# Computed mutations in a nanobody against a CPxCG-related zinc finger protein from Halogranum

## The starting design and its pose

The target was a small CPxCG-related zinc finger protein from Halogranum, a name that refers to a cysteine-containing motif of the kind that commonly holds zinc. The sequence used may be a single domain of it. The binder was a nanobody, a single antibody domain that contacts its target mainly through three loops, CDR1 to CDR3. Nothing described here was measured at the bench: the structures and the outcomes alike are computed.

Target sequence: MKVKYRVTNPESPEPDYEAVETVPCCQECLDAWERETFTFEAGVDLDTDESVAIVCVRAYERTDEGEFESALPMYYCPFCGTGILCVEVDD

Starting nanobody sequence: QVQLVETGGGLVQPGGSLRLSCTASGFTFPVFLTTWYRQAPGKQRELVAVIFFGGGRTNYTDSVRGRFTISRDNTKNMVYLQMNSLKPEDTAVYYCNVNGSDSWGQGTQVTVSS

In silico complex, binder last:
Amino acid sequence: MKVKYRVTNPESPEPDYEAVETVPCCQECLDAWERETFTFEAGVDLDTDESVAIVCVRAYERTDEGEFESALPMYYCPFCGTGILCVEVDD
Amino acid sequence: QVQLVETGGGLVQPGGSLRLSCTASGFTFPVFLTTWYRQAPGKQRELVAVIFFGGGRTNYTDSVRGRFTISRDNTKNMVYLQMNSLKPEDTAVYYCNVNGSDSWGQGTQVTVSS
């Protein structure tokens, strides 16, 4: 899976990322992306302090008060095993 | 070496305030999510608050909403939990966690007692 993205609010202390094009590796990957099962998150490499983009799977923690949205990092497509690549684009 | 360090706990009177800090180091993957949990004696660890680093998106359990604020200082890679209007039922060991990992620190004790 290849995700082309743009940084939104680049001057913010909490920048965010927008996926502008997704090249799916399989039909299940495409379906998961379209249903928002996959999320696109901004993270930080703690060694370099660089901002990085991460594809995640949407997750929930069940509590007595309901469900809490969470996410798990994903490095390979869970359906076909193809690696995930995130590429920043100018536009 | 993976480390999670929680600081800022203490003994406080009801209605008081504390600010907890979470420092993470040694992780080989990018961190995008920090969660605060707490565990009272004889109870399971329960979720308190979460922050996603993109856009500073946050959520809270109903028992702390409006009283606790989770925040991040990206210049220091630190995450805070500001706890106001503390109640005796907030007494617990507080833990932070990153990315839903299975790594845990020692936690920091918060005791609210008159």
């Amino acid at each position: 899976m290849k995700v082309k993205y743009r940084v939104t609010n680049p001057e913010s202390p909490e920048p965010d990322y927008e996926a502008v094009e997704t090249v799916p590796c399989c039909q299940e990957c495409l379906d998961a992306w379209e249903r928002e099962t996959f999320t696109f998150e901004a993270g930080v490499d703690l060694d370099t302090d660089e901002s990085v983009a991460i594809v995640c799977v949407r997750a929930y923690e069940r509590t007595d008060e309901g469900e809490f949205e969470s996410a798990l990092p994903m490095y390979y497509c869970p359906f076909c095993g193809t690696g995930i690549l995130c590429v920043e684009v100018d536009d | 070496q993976v480390q999670l360090v929680e600081t800022g706990g203490g003994l406080v009177q009801p209605g008081g305030s504390l600010r907890l800090s979470c420092t993470a180091s040694g992780f080989t993957f990018p961190v995008f999510l920090t969660t605060w949990y707490r565990q009272a004696p004889g109870k399971q660890r329960e979720l308190v608050a979460v922050i996603f680093f993109g856009g500073g998106r946050t959520n809270y359990t109903d028992s702390v909403r409006g009283r606790f604020t989770i925040s991040r200082d990206n210049t220091k890679n630190m995450v805070y939990l500001q706890m106001n209007s503390l109640k005796p039922e907030d007494t617990a060991v507080y833990y932070c966690n990153v990315n839903g990992s299975d790594s845990w620190g020692q936690g920091t004790q918060v005791t609210v007692s008159s």

Both chains are numbered sequentially from their first residue, so the nanobody positions do not follow a standard antibody scheme.

In the modelled complex, CDR1 of the nanobody lay over a largely nonpolar part of the target. Binder F27 and V31 met target L46, P30 rested against V52 and I54, and F32 reached I54, C56, A71, L72 and P73, with E41 at the edge. In CDR2, binder F52 sat against E41 and S70, while R57 formed a salt bridge with E41. The backbones of G55 and G56 hydrogen-bonded to target E14. Framework residues closed the rim: Y37 hydrogen-bonded to E61, L47 covered E61 and F68, and N74 and N77 bonded to the backbone of P13 and to D49. Each variant below was compared with the working design, meaning the best design up to that point.

## G54D

The first mutation replaced G54, in CDR2, with aspartate. The glycine made only slight contact with target P15, D16 and A42. The variant underperformed the working design by a wide margin in silico, and the starting design was kept. The model did not place D54 reliably, so its contacts cannot explain the result. A plausible reason is charge, since an acidic side chain was introduced close to the acidic D16.

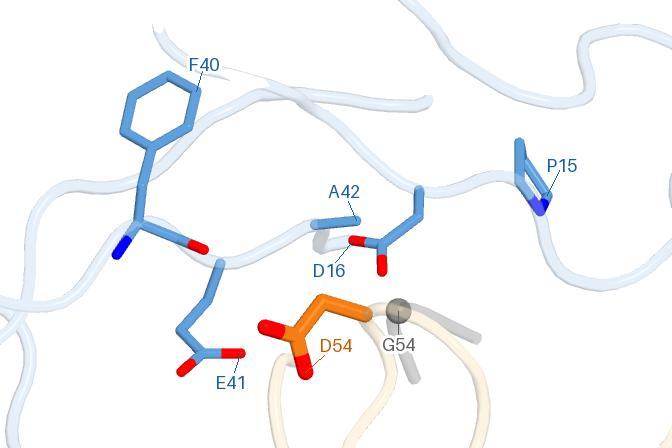
G54D laid onto the earlier design's pose, with the old side chain in gray, the new one in orange and target residues P15, D16, F40, E41 and A42 in blue. Here and below, any dashes link polar atoms that lie close in one sampled model; the discussion ignores those that don't recur across predictions.

## P30M

The next mutation exchanged P30, in CDR1, for methionine. The proline rested against target V52 and I54. The modelled interaction became weaker, and P30 was retained. M30 still touched V52 but no longer I54. Elsewhere, F52 and F53 of the binder gained contacts with A71, A42 and G43, while F27 lost L46, F32 lost E41 and Y37 lost its hydrogen bond to E61. The likely reason is that the longer side chain covered the nonpolar surface less well than the compact proline, and the new contacts did not make up for it.

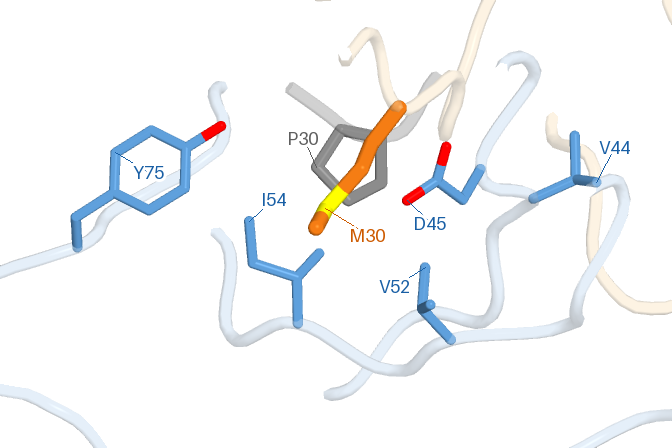
P30M beside target residues V44, D45, V52, I54 and Y75.

## N59W

N59, at the end of CDR2, was changed to tryptophan. The asparagine lay against target F68. This variant was expected to reduce affinity strongly, and the working design stayed as it was. No dependable position was predicted for W59, so the contacts leave the cause open. Size is one possibility: tryptophan is far bulkier than asparagine and may not have fitted beside F68.

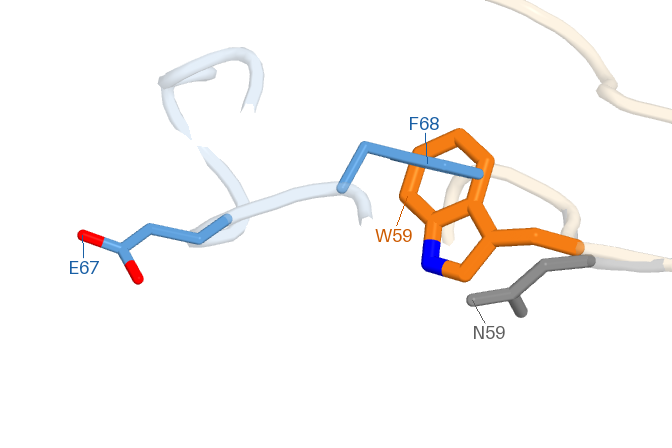
N59W laid onto the earlier design's pose, near target residues E67 and F68.

## F29Y

This mutation turned F29, in CDR1, into tyrosine, which adds a single hydroxyl group to the ring. The phenylalanine had only a slight contact with target Y75. The variant outperformed the starting design in silico and became the working design. Y29 lay against I54, P73, M74 and Y75, and its side chain hydrogen-bonded to the backbone of V55 and M74. Nearby, P30 gained G43, F53 gained A42 and G43, and F32 gave up E41. The gain probably came from tyrosine's combination of an aromatic ring for nonpolar neighbours and a polar group for the exposed backbone.

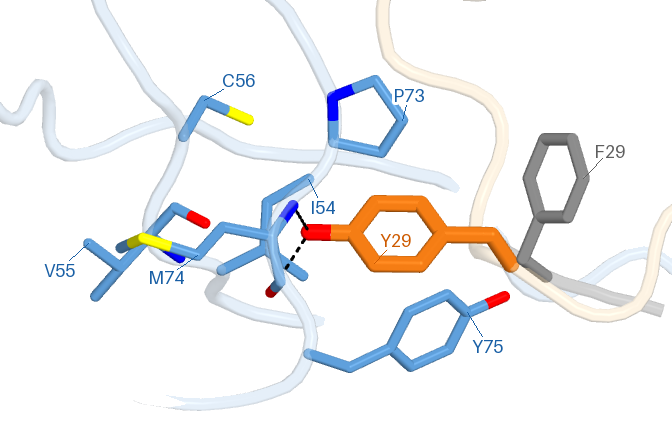
F29Y among target residues I54, V55, C56, P73, M74 and Y75.

## G54D in the presence of Y29

The aspartate mutation at G54 was then made again, this time in the design carrying Y29. The glycine still had only marginal contact with target P15, D16 and A42. The predicted interaction was again much weaker, and G54 stayed. As before, D54 had no trustworthy placement. The improved CDR1 did not rescue the mutation, which is consistent with a local problem such as repulsion between D54 and target D16.

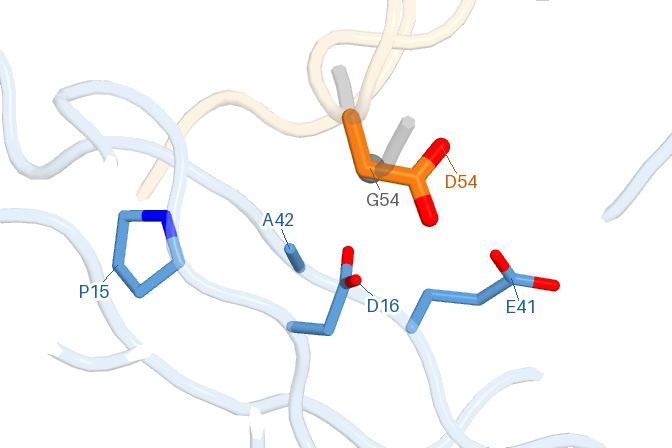
G54D in the Y29 design, with target residues P15, D16, E41 and A42.

## L33Y with G54P

Two mutations were combined here: L33 in CDR1 became tyrosine, and G54 in CDR2 became proline. L33 rested on target S70, while G54 had its slight contact with P15, D16 and A42. The pair was expected to reduce affinity severely, and neither mutation was carried forward. Neither new side chain was placed with confidence, so the contacts do not show which one did the harm. Both were larger than the residues they replaced, and crowding at either site could be responsible.

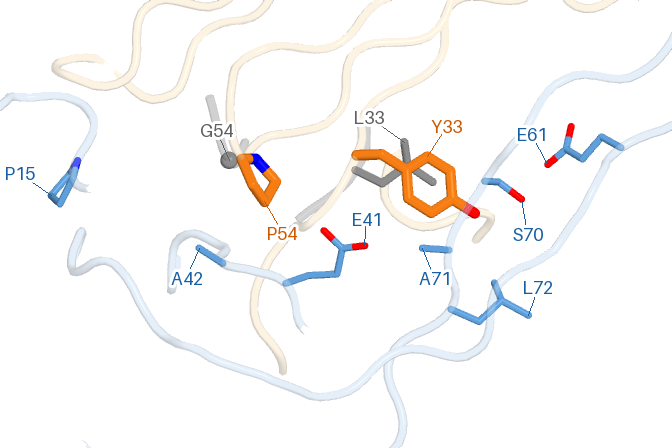
L33Y and G54P with target residues P15, E41, A42, E61, S70, A71 and L72.

## Y29V with G56S

This variant paired Y29V in CDR1 with G56S in CDR2. Y29 held I54, P73, M74 and Y75 and bonded to the backbone of V55 and M74, whereas the G56 side had only a light contact with target E14. The double variant fell far behind the working design in silico, which was left unchanged. S56 did form a hydrogen bond to E14, but V29 kept only Y75. Valine has neither an aromatic ring nor a hydrogen-bonding group, so the loss at position 29 probably contributed, although this pair alone cannot separate the two effects.

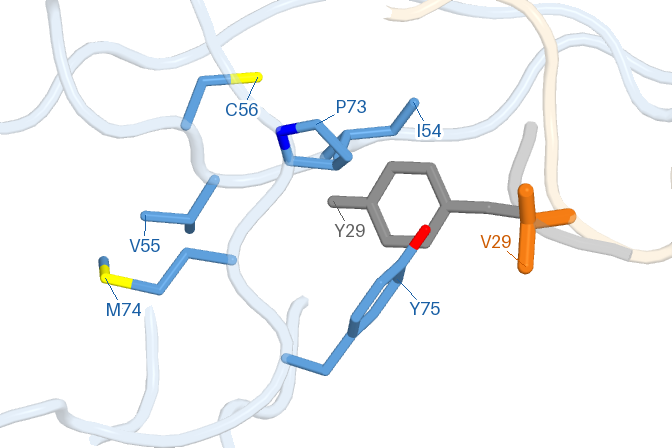
Y29V beside target residues I54, V55, C56, P73, M74 and Y75.

## Y29S

Serine then replaced Y29 on its own, at the same site against I54, P73, M74 and Y75 and the backbone of V55 and M74. The modelled interaction became much weaker, and Y29 was kept. S29 made a hydrogen bond to target Y75 but none of the earlier nonpolar contacts. S63 of the binder gained hydrogen bonds to E65, evidently without compensating. The inference is that a small hydroxyl-bearing side chain could not replace the tyrosine ring.

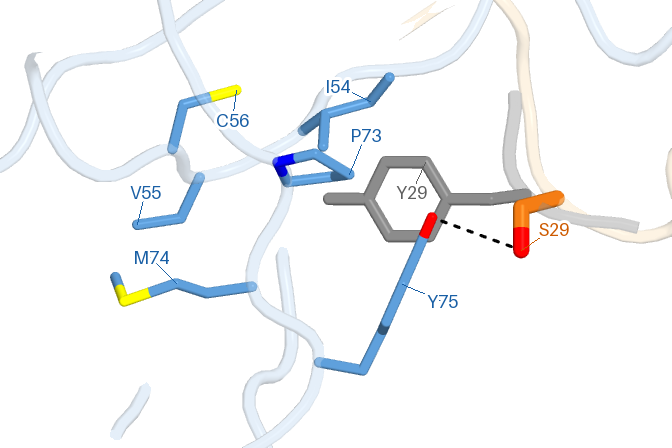
Y29S beside target residues I54, V55, C56, P73, M74 and Y75.

## F52Y

In CDR2, F52 was changed to tyrosine. The phenylalanine sat against target E41, E69 and S70. The variant was expected to reduce affinity by a large amount, so F52 remained. Y52 hydrogen-bonded to E69 but lost E41 and S70, and the whole pose shifted. In that shifted pose, Y29 lost I54 and its bonds to the backbone of V55 and M74. The added hydroxyl may have favoured E69 at the expense of the arrangement that served CDR1.

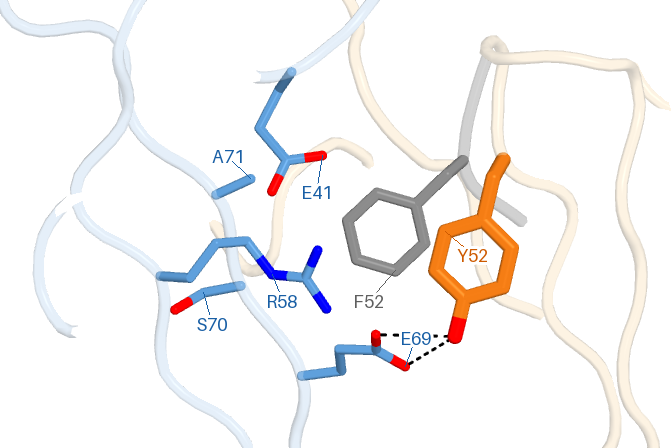
F52Y with target residues E41, R58, E69, S70 and A71.

## N99D

N99, in CDR3, was mutated to aspartate, a residue of similar size that carries a negative charge. The asparagine grazed target A71 and P73. The variant underperformed heavily in silico and was not adopted. D99 had no lasting contact with the target, and Y29 lost I54, P73 and its bond to the backbone of V55. Charge may be the reason, since aspartate is poorly suited to nonpolar neighbours, but the contacts do not establish how the effect reached Y29.

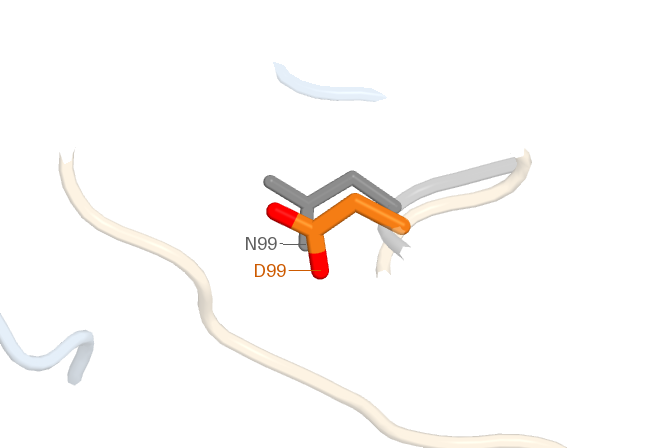
N99D, with no target residue close enough to be drawn.

## P30L with G100P

Here P30 in CDR1 became leucine while G100 in CDR3 became proline. P30 covered target G43, V52 and I54; G100 had no steady contact. The predicted interaction weakened greatly, and both original residues were kept. L30 held V52 and I54 and added D45, and P100 lightly touched S70, A71 and L72. Y29, however, moved towards L46 and lost I54, P73 and its bond to the backbone of V55. That displacement probably mattered more than the local gains, but either mutation could have caused it.

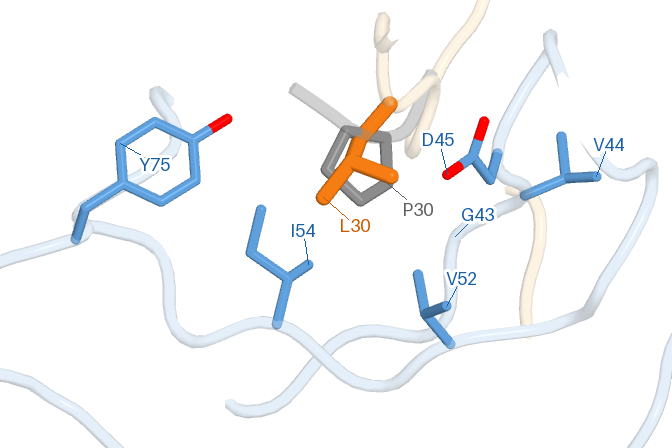
P30L with target residues G43, V44, D45, V52, I54 and Y75.

## Y29W

Position 29 was next given tryptophan, a larger aromatic residue, in place of the tyrosine that contacted I54, P73, M74 and Y75 and bonded to the backbone of V55 and M74. The variant was expected to lower affinity markedly, and Y29 was retained. W29 kept only Y75, and P30 lost G43. Tryptophan's greater size probably prevented it from occupying the tyrosine's place.

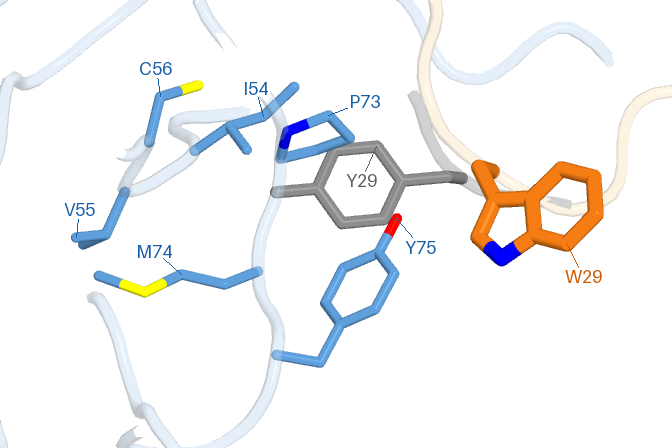
Y29W beside target residues I54, V55, C56, P73, M74 and Y75.

## P30F with F32N

Two CDR1 mutations were made together: P30 to phenylalanine and F32 to asparagine. P30 covered G43, V52 and I54, and F32 contacted I54, C56, A71, L72 and P73. The pair was much worse than the working design in silico and was set aside. F30 reached D45, V52, I54 and Y75, but N32 was left with one hydrogen bond to the backbone of A71, and Y29 again moved to L46. Putting a polar side chain in a nonpolar pocket is a likely part of the cause, though the two mutations were not separated.

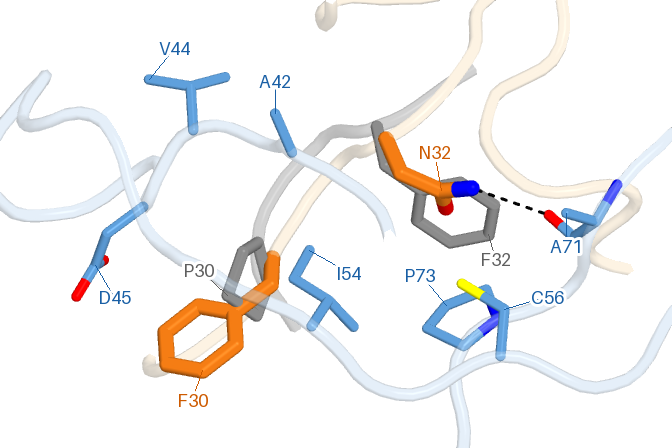
P30F and F32N with target residues A42, V44, D45, I54, C56, A71 and P73.

## F32W

F32 was then changed alone, to tryptophan, at its site against I54, C56, A71, L72 and P73. The modelled interaction was far weaker, and the working design did not change. W32 could not be positioned with confidence, so the contacts offer no explanation. The larger ring system may simply have been too big for the space.

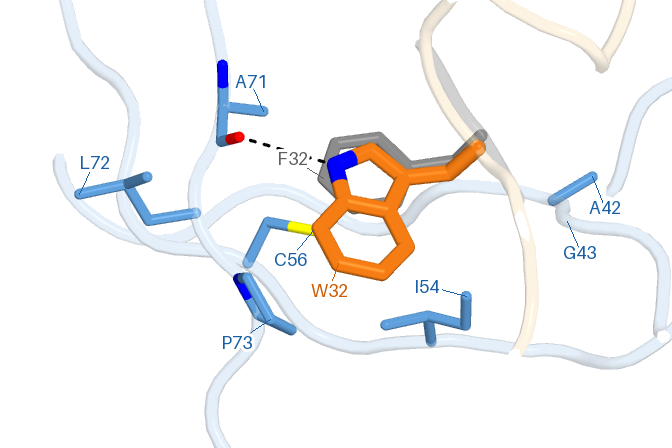
F32W with target residues A42, G43, I54, C56, A71, L72 and P73.

## F32L

Leucine, nonpolar but smaller and not aromatic, was tried at the same position, where F32 touched I54, C56, A71, L72 and P73. A large drop in affinity was expected, and F32 was kept. L32 held C56 and A71 and touched E41, but lost I54, L72 and P73. Y29 also lost I54, P73 and its bond to the backbone of V55. Leucine probably filled the site less completely than the phenylalanine ring.

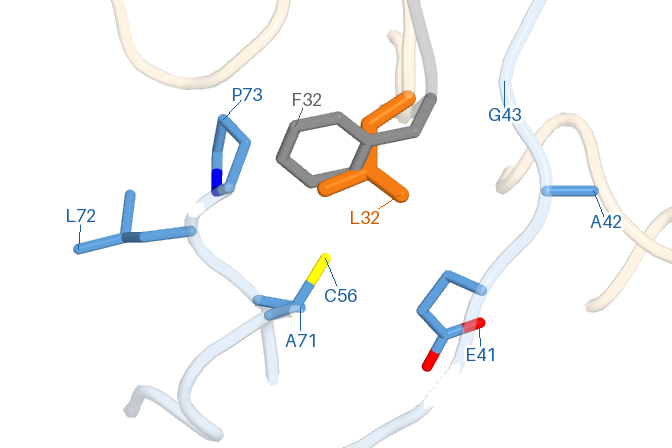
F32L with target residues E41, A42, G43, C56, A71, L72 and P73.

## F52Q

At position 52, glutamine replaced the phenylalanine that lay against E41, E69 and S70. The variant underperformed in silico by a large margin, and F52 stayed. Q52 had no reliable predicted placement, so the contacts are silent on the cause. Loss of the nonpolar aromatic ring is the simplest inference.

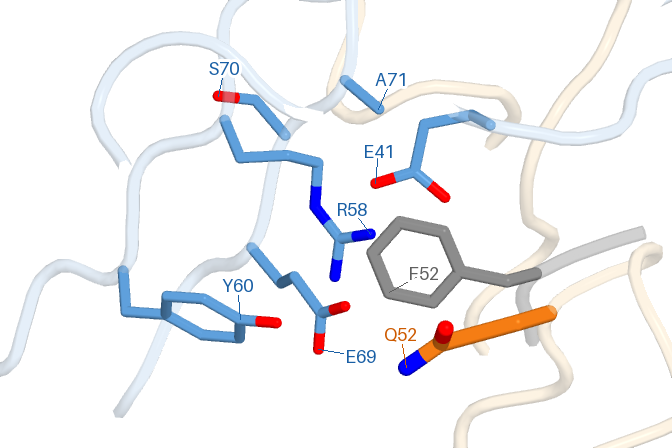
F52Q with target residues E41, R58, Y60, E69, S70 and A71.

## F53Y with G55R

Two CDR2 mutations were introduced together: F53 to tyrosine and G55 to arginine. F53 covered target P15, A42, G43, V44 and S51, while G55 was only marginally in contact with E14, P15 and D16. The modelled interaction became stronger, and both mutations entered the working design. Y53 kept only light contacts with E14, A42 and V44, whereas R55 formed a salt bridge with D16. Opposite charges offer a natural explanation, which would point to R55, but the two mutations were never tested apart.

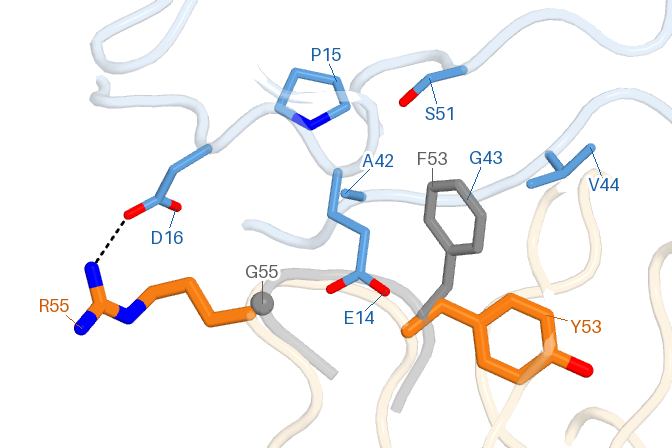
F53Y and G55R with target residues E14, P15, D16, A42, G43, V44 and S51.

## G100N

G100, in CDR3, was changed to asparagine. The glycine had only a faint contact with target L72. The variant outperformed its predecessor in silico, and N100 was carried forward. The new side chain hydrogen-bonded to S70 and lay against L72. The likely reason is that it supplied a polar partner for S70 where glycine had no side chain to offer.

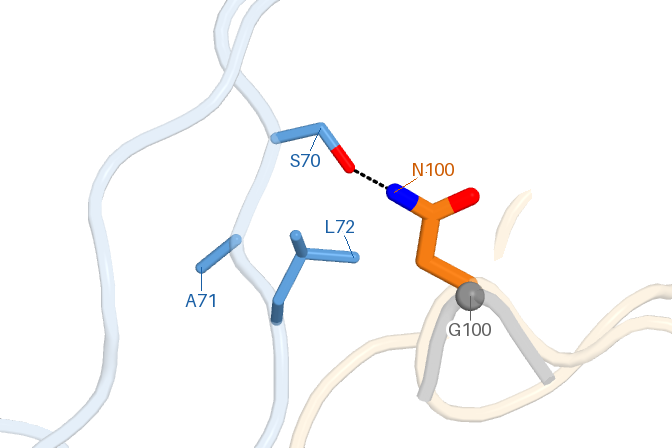
G100N with target residues S70, A71 and L72.

## The final design

The best design overall carried F29Y, F53Y, G55R and G100N, and its predicted interaction was far stronger than that of the starting nanobody.

Final nanobody sequence: QVQLVETGGGLVQPGGSLRLSCTASGFTYPVFLTTWYRQAPGKQRELVAVIFYGRGRTNYTDSVRGRFTISRDNTKNMVYLQMNSLKPEDTAVYYCNVNNSDSWGQGTQVTVSS

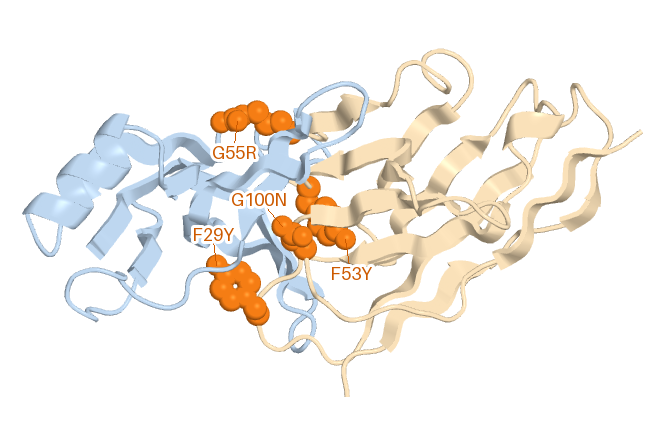
The whole final complex, with the target in pale blue, the binder in pale orange and the side chains that differ from the start as orange spheres.

## What this target wants from a binder

The predictions favor an aromatic core set against the target's nonpolar surface. Position 29 wanted tyrosine: phenylalanine made little contact, serine and tryptophan lost most of the tyrosine's contacts, and valine did too, though it was tested beside G56S. Position 32 wanted phenylalanine, as tryptophan and leucine each failed alone and asparagine failed in a pair. Position 52 also wanted phenylalanine, with neither tyrosine nor glutamine an adequate substitute. Proline was favored at position 30 over methionine; leucine and phenylalanine were tried there only in losing pairs.

Around this core, the predictions favor side chains matched to the target's polar and acidic residues. Arginine at position 55 suited D16, although its benefit cannot be separated from that of Y53. R57 paired with E41 and E69 in the final model but was never varied. Asparagine at position 100 suited S70 and L72.

The things to avoid follow from the same pattern. Aspartate was disfavored at position 54, near D16, and at position 99, near A71 and P73. Glycine was the safest choice at position 54, with proline there tested only alongside L33Y. Tryptophan was disfavored at positions 29, 32 and 59, which suggests that extra bulk is poorly tolerated at these sites. Finally, several losing variants also disturbed Y29, so a mutation elsewhere is best judged partly by whether that tyrosine keeps its predicted contacts.